The surface this nanobody covers is a short strand with neighbouring loops and helices, where exposed backbone lies beside hydrophobic and positively charged side chains. It belongs to an HTH LytTR-type domain-containing protein from Ligilactobacillus equi. Every structure and binding outcome here is a computed prediction, with no affinity measurement behind it.

Target: MKIRFKKVSGMKIGDIFVEISAREYNQQVQKLEVKLQEPNDINIKVDGRVVKILLKELESVEVLGDYLKLYPQGLLFRGTLSQFLTRLPLNFIQVSRSTVINLNFLQKVEPALSGNKIAKLYSGQPVSISRRYWKDVRERILQ

Starting nanobody: DVQLVESGGGLVQPGGSLRLSCAASESIFSLAAMAWYRQGPGEQRELVAVIFGGDSAEYADSVKGRFTISRDNAKNMVYLLMSNLRPEDTAVYYCNRLFAEPWGQGTQVTVSS

This is the structural model for those sequences.
């Protein structure tokens, strides 16, 4: 595989155009497309400074008032769960009005009273999944 | 990049059983959720089963009660035990992390009398 950089002075600052040239569309081309589109990290603003969050280390996000708390990092930043979820890969799923989990850290799902489920994440923090959201979680996984 | 190699497919009669294997080139403890998918002739690829980092698993309704996903983290292996196979289970079976691309070559399962 050969890579060539071309400077294009007229492009919008921050824009990158990637062209993949190959004899045919195959698994190797598909691999490259996935790597180019999947985010590995995101930036958030904490007390006026920019902090980088590695998505492979993010287990869950919890709403606390006007803030979102990231686990296991313990960081808090102002935002809404719905907007933040749009920045996250497909392995992040909402499990209640107040909580998003990373399915790659999901260890066990156990029944709880009232038909809810308890998700146990790698760090050991239990997370309640409501009956309504459990249906959505299964549909996302099984789609 | 983790390399995943599927094996164990073959030709089997209806009602038969097969065990598929997925060998990973690196430890799959760091991958947490692993899945088996399948694609039949002229069909879209569908998820068959997922196993989370522990021992919890979820199955497509079409295979629930007949298929069992398992993992051996010490050997970097994921398995799919398929029982009571039906002609509609005929497909190429793929192993991957949940929601990941790209796909390997898969292993062909053909259920025919």
């Amino acid at each position: 595989m050969k890579i060539r950089f071309k400077k294009v002075s007229g492009m919008k600052i921050g824009d990158i155009f990637v062209e993949i040239s190959a004899r045919e569309y195959n698994q190797q081309v598909q691999k490259l497309e996935v790597k180019l589109q999947e985010p590995n990290d995101i930036n958030i603003k904490v007390d006026g400074r920019v902090v980088k969050i590695l998505l492979k280390e993010l287990e869950s996000v919890e709403v606390l008032g006007d803030y979102l708390k990231l686990y296991p990092q313990g960081l808090l930043f102002r935002g809404t769960l719905s907007q933040f979820l749009t920045r996250l890969p497909l392995n992040f799923i909402q499990v209640s009005r107040s909580t998003v989990i990373n399915l790659n850290f999901l260890q066990k799902v156990e029944p709880a009273l009232s038909g809810n489920k308890i998700a146990k994440l790698y760090s050991g923090q239990p997370v309640s999944i409501s009956r309504r959201y459990w249906k959505d979680v299964r549909e996302r996984i099984l789609q | 990049d983790v390399q995943l190699v599927e094996s164990g497919g073959g030709l089997v009669q209806p009602g038969g059983s097969l065990r598929l294997s997925c060998a990973a080139s690196e430890s799959i403890f760091s991958l947490a959720a692993m899945a088996w998918y399948r694609q039949g002739p002229g069909e879209q690829r569908e998820l068959v089963a997922v196993i989370f980092g522990g021992d919890s698993a979820e199955y497509a309704d079409s295979v629930k009660g007949r298929f069992t996903i398992s993992r051996d983290n010490a050997k970097n292996m994921v398995y799919l035990l398929m029982s009571n196979l039906r002609p509609e289970d005929t497909a190429v079976y793929y192993c991957n992390r949940l929601f990941a691309e790209p796909w390997g070559q898969g292993t062909q399962v053909t259920v025919s009398s």

Residues are numbered sequentially along each chain, not by an antibody scheme. At the start, the binder's CDR2 runs along target L106 to V109 and reaches W134 and R138, while CDR3 rests against target L103 and I141. Each mutant is compared with the working design, the best one so far.

## Mutant 1: positions 58 and 59

What do E58Q and Y59L do in CDR2?

Prediction: affinity decreases. E58 lies against target W134 and forms a salt bridge with R138, which also hydrogen-bonds to the binder's backbone at Y59. Glutamine gives up the charge and leucine the aromatic ring. The model cannot place this mutant reliably, and either change could be responsible.

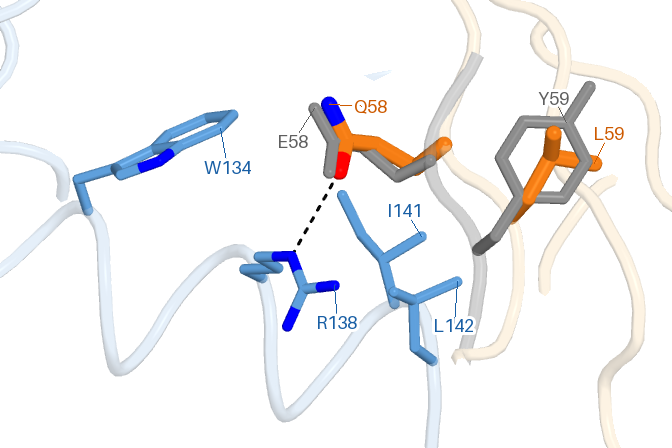
E58Q and Y59L near target W134 and R138, with old side chains gray, new ones orange and target residues blue. Throughout, dashed lines are the polar contacts of just the one model drawn; the text goes by what most predictions agree on, which may be fewer bonds.

## Mutant 2: positions 31 and 52

How does the binder fare with L31N in CDR1 and F52L in CDR2?

Prediction: a weaker binder is expected. L31 only grazes target N104, but F52 sits on the hydrophobic L106 and I141. Leucine may fill that space less well than a ring, though no dependable pose emerges to check this.

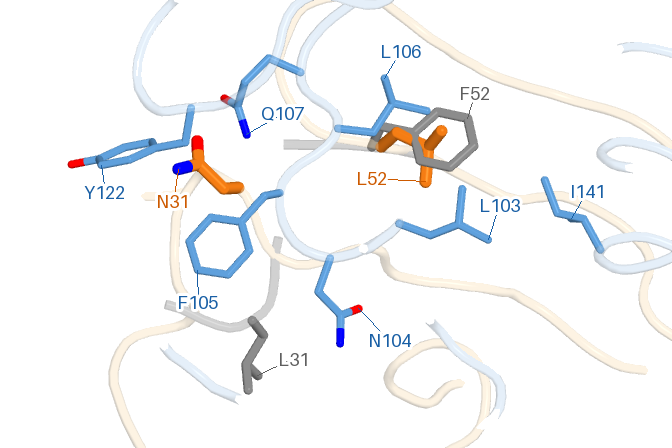
F52L and L31N, overlaid on the earlier pose, near target N104, L106 and I141.

## Mutant 3: positions 31, 98 and 99

What happens when L31T joins L98M and F99Q in CDR3?

Prediction: binding is less likely, and the pose is uncertain. L31 contributes little contact here, whereas L98 meets target L103 and I141, and F99 covers L90, N91, R140 and I141. Polar glutamine plausibly suits this largely hydrophobic patch poorly.

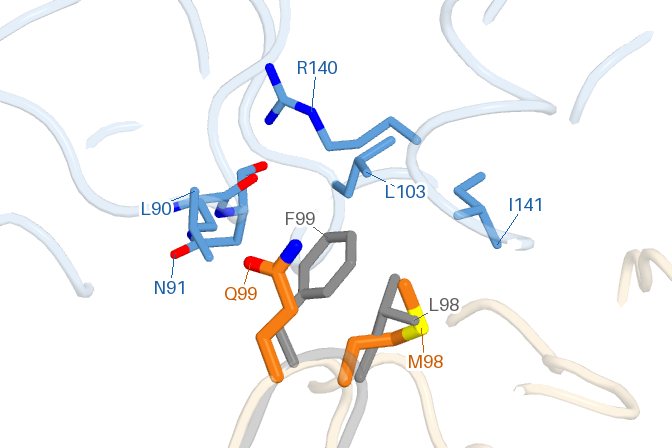
F99Q and L98M, overlaid on the earlier pose, near target L90, L103 and I141.

## Mutant 4: positions 33 and 54

What comes of A33P in CDR1 with G54Q in CDR2?

Prediction: affinity increases greatly. A33 only brushes target L103 and N104, while proline settles against both. Q54 keeps glycine's backbone hydrogen bond to target Q107 and adds packing against it. Binder F52 and S56 now lean on target V109 and D55 forms a salt bridge with K108, although binder L47 loses I141.

Both changes restrict backbone motion, which may help hold the loops in a binding shape. They enter the working design together.

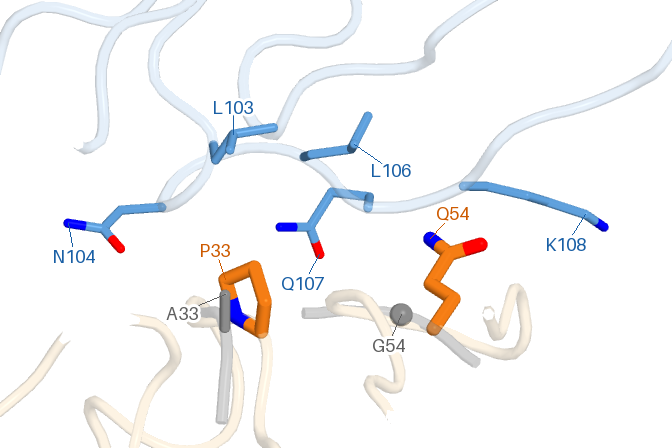
A33P and G54Q beside target L103, N104 and Q107.

## Mutant 5: positions 33, 52 and 98

Where do P33G, F52T and L98F take the design?

Prediction: the model finds it far less likely to bind and settles on no trustworthy pose. Glycine removes the ring that meets target L103 and N104. Threonine is probably too small to span target L106, V109 and I141 as F52 does, and F98 brings extra bulk beside I141.

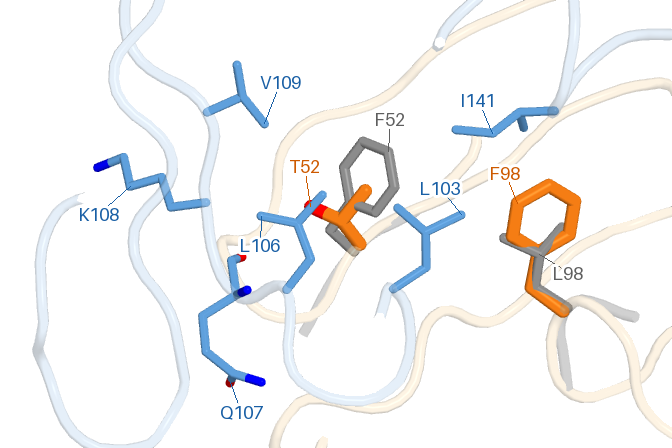
F52T and L98F, overlaid on the earlier pose, near target L106, V109 and I141.

## Mutant 6: positions 55 and 98

What is the effect of D55V with L98V?

Prediction: affinity decreases sharply. Valine cannot reproduce D55's salt bridge with target K108, and at position 98 it may fall short of target I141. With the pose unresolved, both explanations remain inferences.

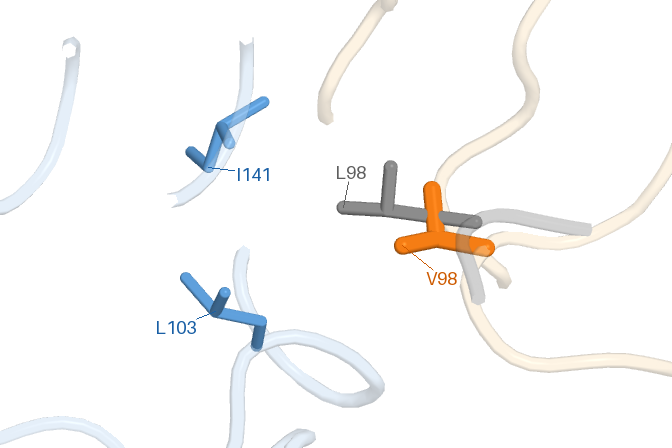
L98V, overlaid on the earlier pose, near target L103 and I141.

## Mutant 7: positions 53 and 99

How do G53P and F99L play out?

Prediction: expect a much weaker binder, with no reliable placement. G53 makes backbone hydrogen bonds with target L106 and Q107, and proline, lacking an amide hydrogen, could disrupt that pairing. Leucine also offers less surface than F99 to target N91, L103, R140 and I141.

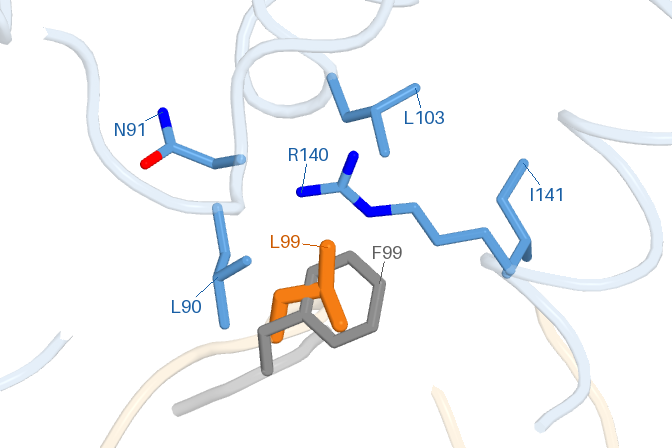
F99L among target N91, L103, R140 and I141.

## Mutant 8: positions 31 and 55

What about L31S with D55E?

Prediction: binding becomes much less likely. In the working design, L31 rests on target Y122 and its backbone hydrogen-bonds to Q107. Serine offers little hydrophobic surface to the tyrosine. Glutamate keeps D55's charge, but its extra length may fit target K108 differently. The pose is too uncertain to tell.

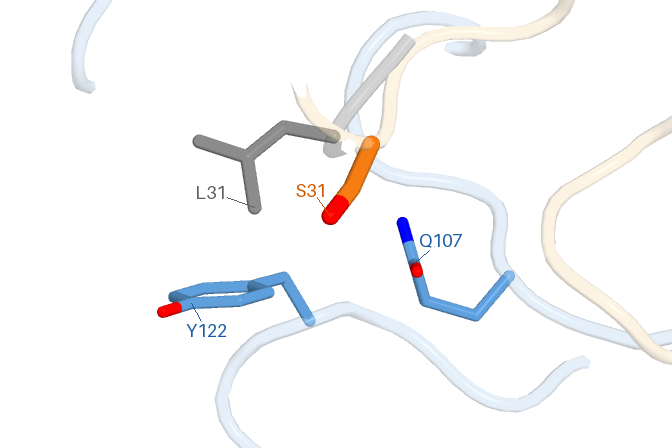
L31S, overlaid on the earlier pose, near target Q107 and Y122.

## Mutant 9: positions 52 and 99

What follows from F52I and F99Y?

Prediction: affinity decreases steeply, leaving the pose in doubt. Isoleucine replaces the flat ring over target L106, V109 and I141 with a smaller, branched group. Tyrosine adds a hydroxyl near target L103 and I141, where it may lack a partner.

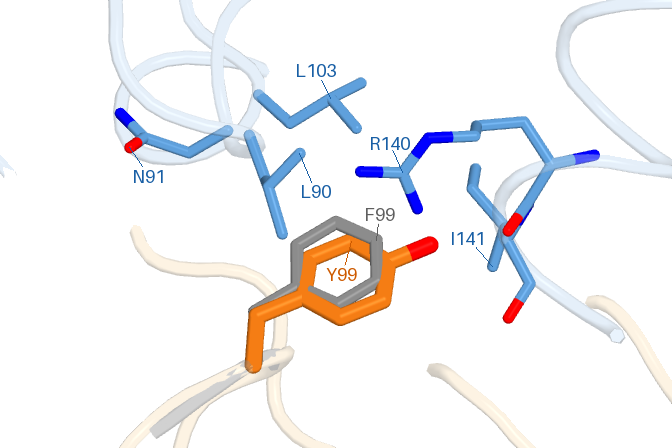
F99Y, overlaid on the earlier pose, near target L103, R140 and I141.

## Mutant 10: positions 31, 32 and 58

How does the design respond to L31P, A32G and E58L?

Prediction: this should be a stronger binder. P31 preserves leucine's contacts with target Q107 and Y122. Where A32 only skims target N104, glycine forms a backbone hydrogen bond with it. L58 gives up the salt bridge to target R138, yet still lies against W134 and R138 and also reaches I141.

Binder Y59 loses its hydrogen bond to target R138, and S56 its packing on V109. The salt bridge appears dispensable in this combination, perhaps because hydrophobic contact compensates. All three changes carry forward.

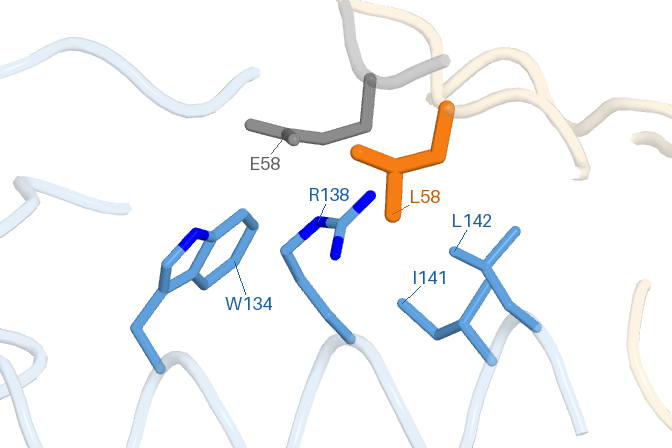
E58L against target W134, R138 and I141.

## Mutant 11: positions 30 and 99

What do S30R and F99W bring?

Prediction: the model rates binding as more likely. S30 has no lasting contact, whereas arginine's long side chain hydrogen-bonds to the backbone of target K56 and lies along F105. Tryptophan keeps F99's contacts with target N91, L103 and I141, and its larger ring system also reaches R140. Either or both may drive the gain, and both join the working design.

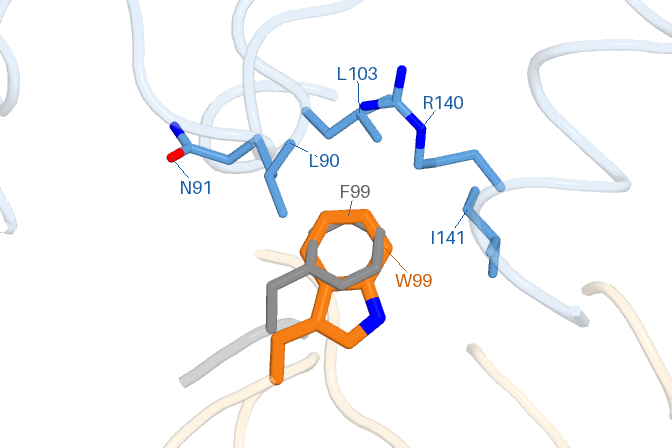
F99W among target N91, L103, R140 and I141.

## Mutant 12: positions 50 and 58

What results from V50Y with L58H?

Prediction: affinity decreases substantially. V50 normally touches target I141, and L58 nestles among W134, R138, I141 and L142. The mutant adopts a different pose, with Y50 on target V34 and H58 on Q37. A bulky tyrosine and a more polar histidine may be hard to accommodate at the original site.

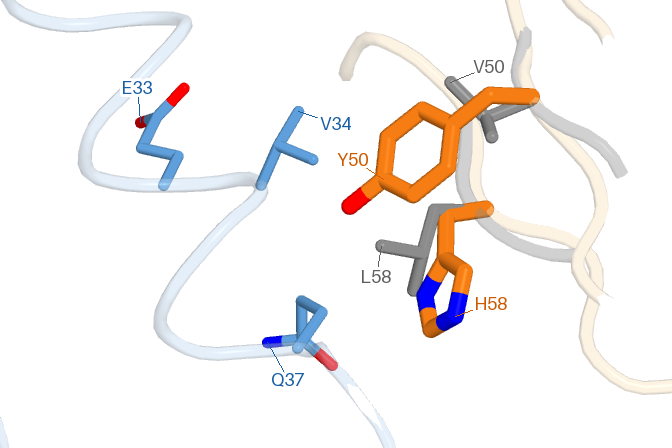
L58H and V50Y near target E33, V34 and Q37, with the old binder overlaid on the new pose.

## Mutant 13: positions 30 and 58

How do R30N and L58F compare?

Prediction: a far weaker binder is expected. The shorter N30 leaves target K56 and F105 for Y122. F58 keeps target W134 and I141 but trades R138 and L142 for V109.

Binder F52 gains target L103, and Y59 recovers its hydrogen bond to R138. However, binder P31 and F52 lose target Q107, and V50 loses I141, suggesting that the interface shifts to a poorer fit.

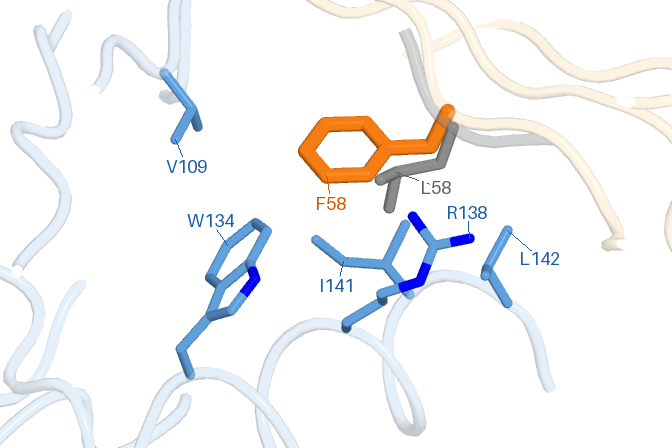
L58F near target V109, W134 and I141.

## Mutant 14: positions 30 and 53

What happens with R30H and G53S?

Prediction: affinity decreases. H30 meets target N104 instead of K56 and F105. Serine keeps the backbone bond to target L106 and adds one through its side chain, but drops glycine's bond to Q107. Binder P31, F52 and D55 also lose contacts with Q107, while W99 gains target L90. The looser hold on the strand may outweigh those additions.

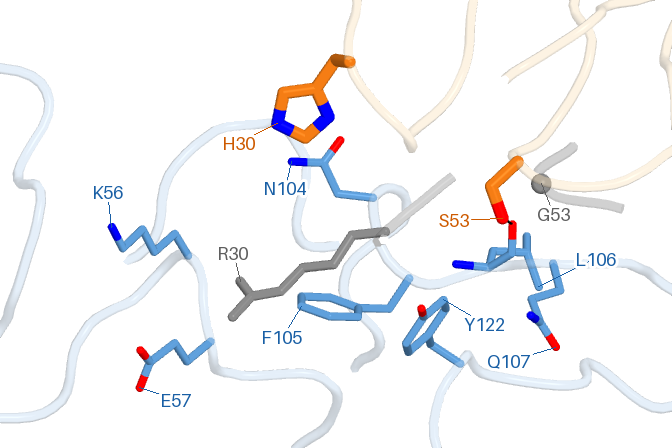
G53S and R30H near target K56, N104, F105, L106 and Q107.

## Mutant 15: positions 58 and 59

What is the outcome of L58A with Y59L?

Prediction: binding is far less likely, and no convincing pose is found. Alanine removes most of the side chain that fits among target W134, R138, I141 and L142. Y59 only grazes target L142, but Y59L also appears in mutant 1, so it may share the blame.

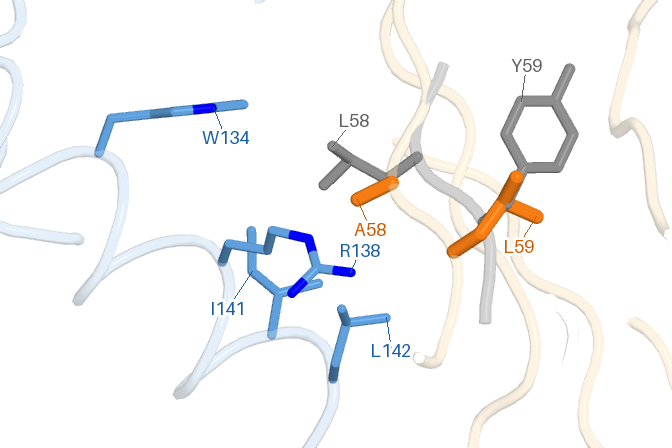
L58A and Y59L near target W134, R138, I141 and L142.

## What this target wants

The best design is mutant 11, which carries S30R, L31P, A32G, A33P, G54Q, E58L and F99W. It has a confidently modelled interface and is predicted to bind far more strongly than the start.

Final nanobody: DVQLVESGGGLVQPGGSLRLSCAASESIFRPGPMAWYRQGPGEQRELVAVIFGQDSALYADSVKGRFTISRDNAKNMVYLLMSNLRPEDTAVYYCNRLWAEPWGQGTQVTVSS

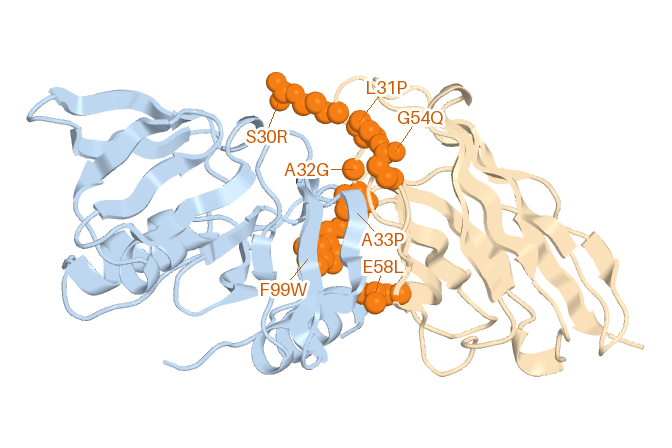
The final complex, with the target pale blue, the binder pale orange and side chains that differ from the start as orange spheres.

Every mutant combines changes, so preferences at single positions are inferences. The predictions favor a CDR2 that pairs with the backbone of target L106 to V109, using binder G53, Q54, D55 and S56. In CDR1, they favor prolines at 31 and 33 against target Y122, L103 and N104, and a long arginine at 30 reaching K56 and F105.

Target I141 is the hydrophobic hub, surrounded by binder V50, F52, L58, L98 and W99. Size appears to matter here: the model prefers a small side chain at 50, an aromatic ring at 52, leucines at 58 and 98, and a broad, mostly nonpolar ring system at 99.

The predictions argue against shrinking binder F52 or R30, giving G53 a side chain, replacing D55 or Y59, or putting a smaller or more polar residue at 99. At 58, they favor a leucine-sized hydrophobic group over a tiny or aromatic one, even without a salt bridge to target R138.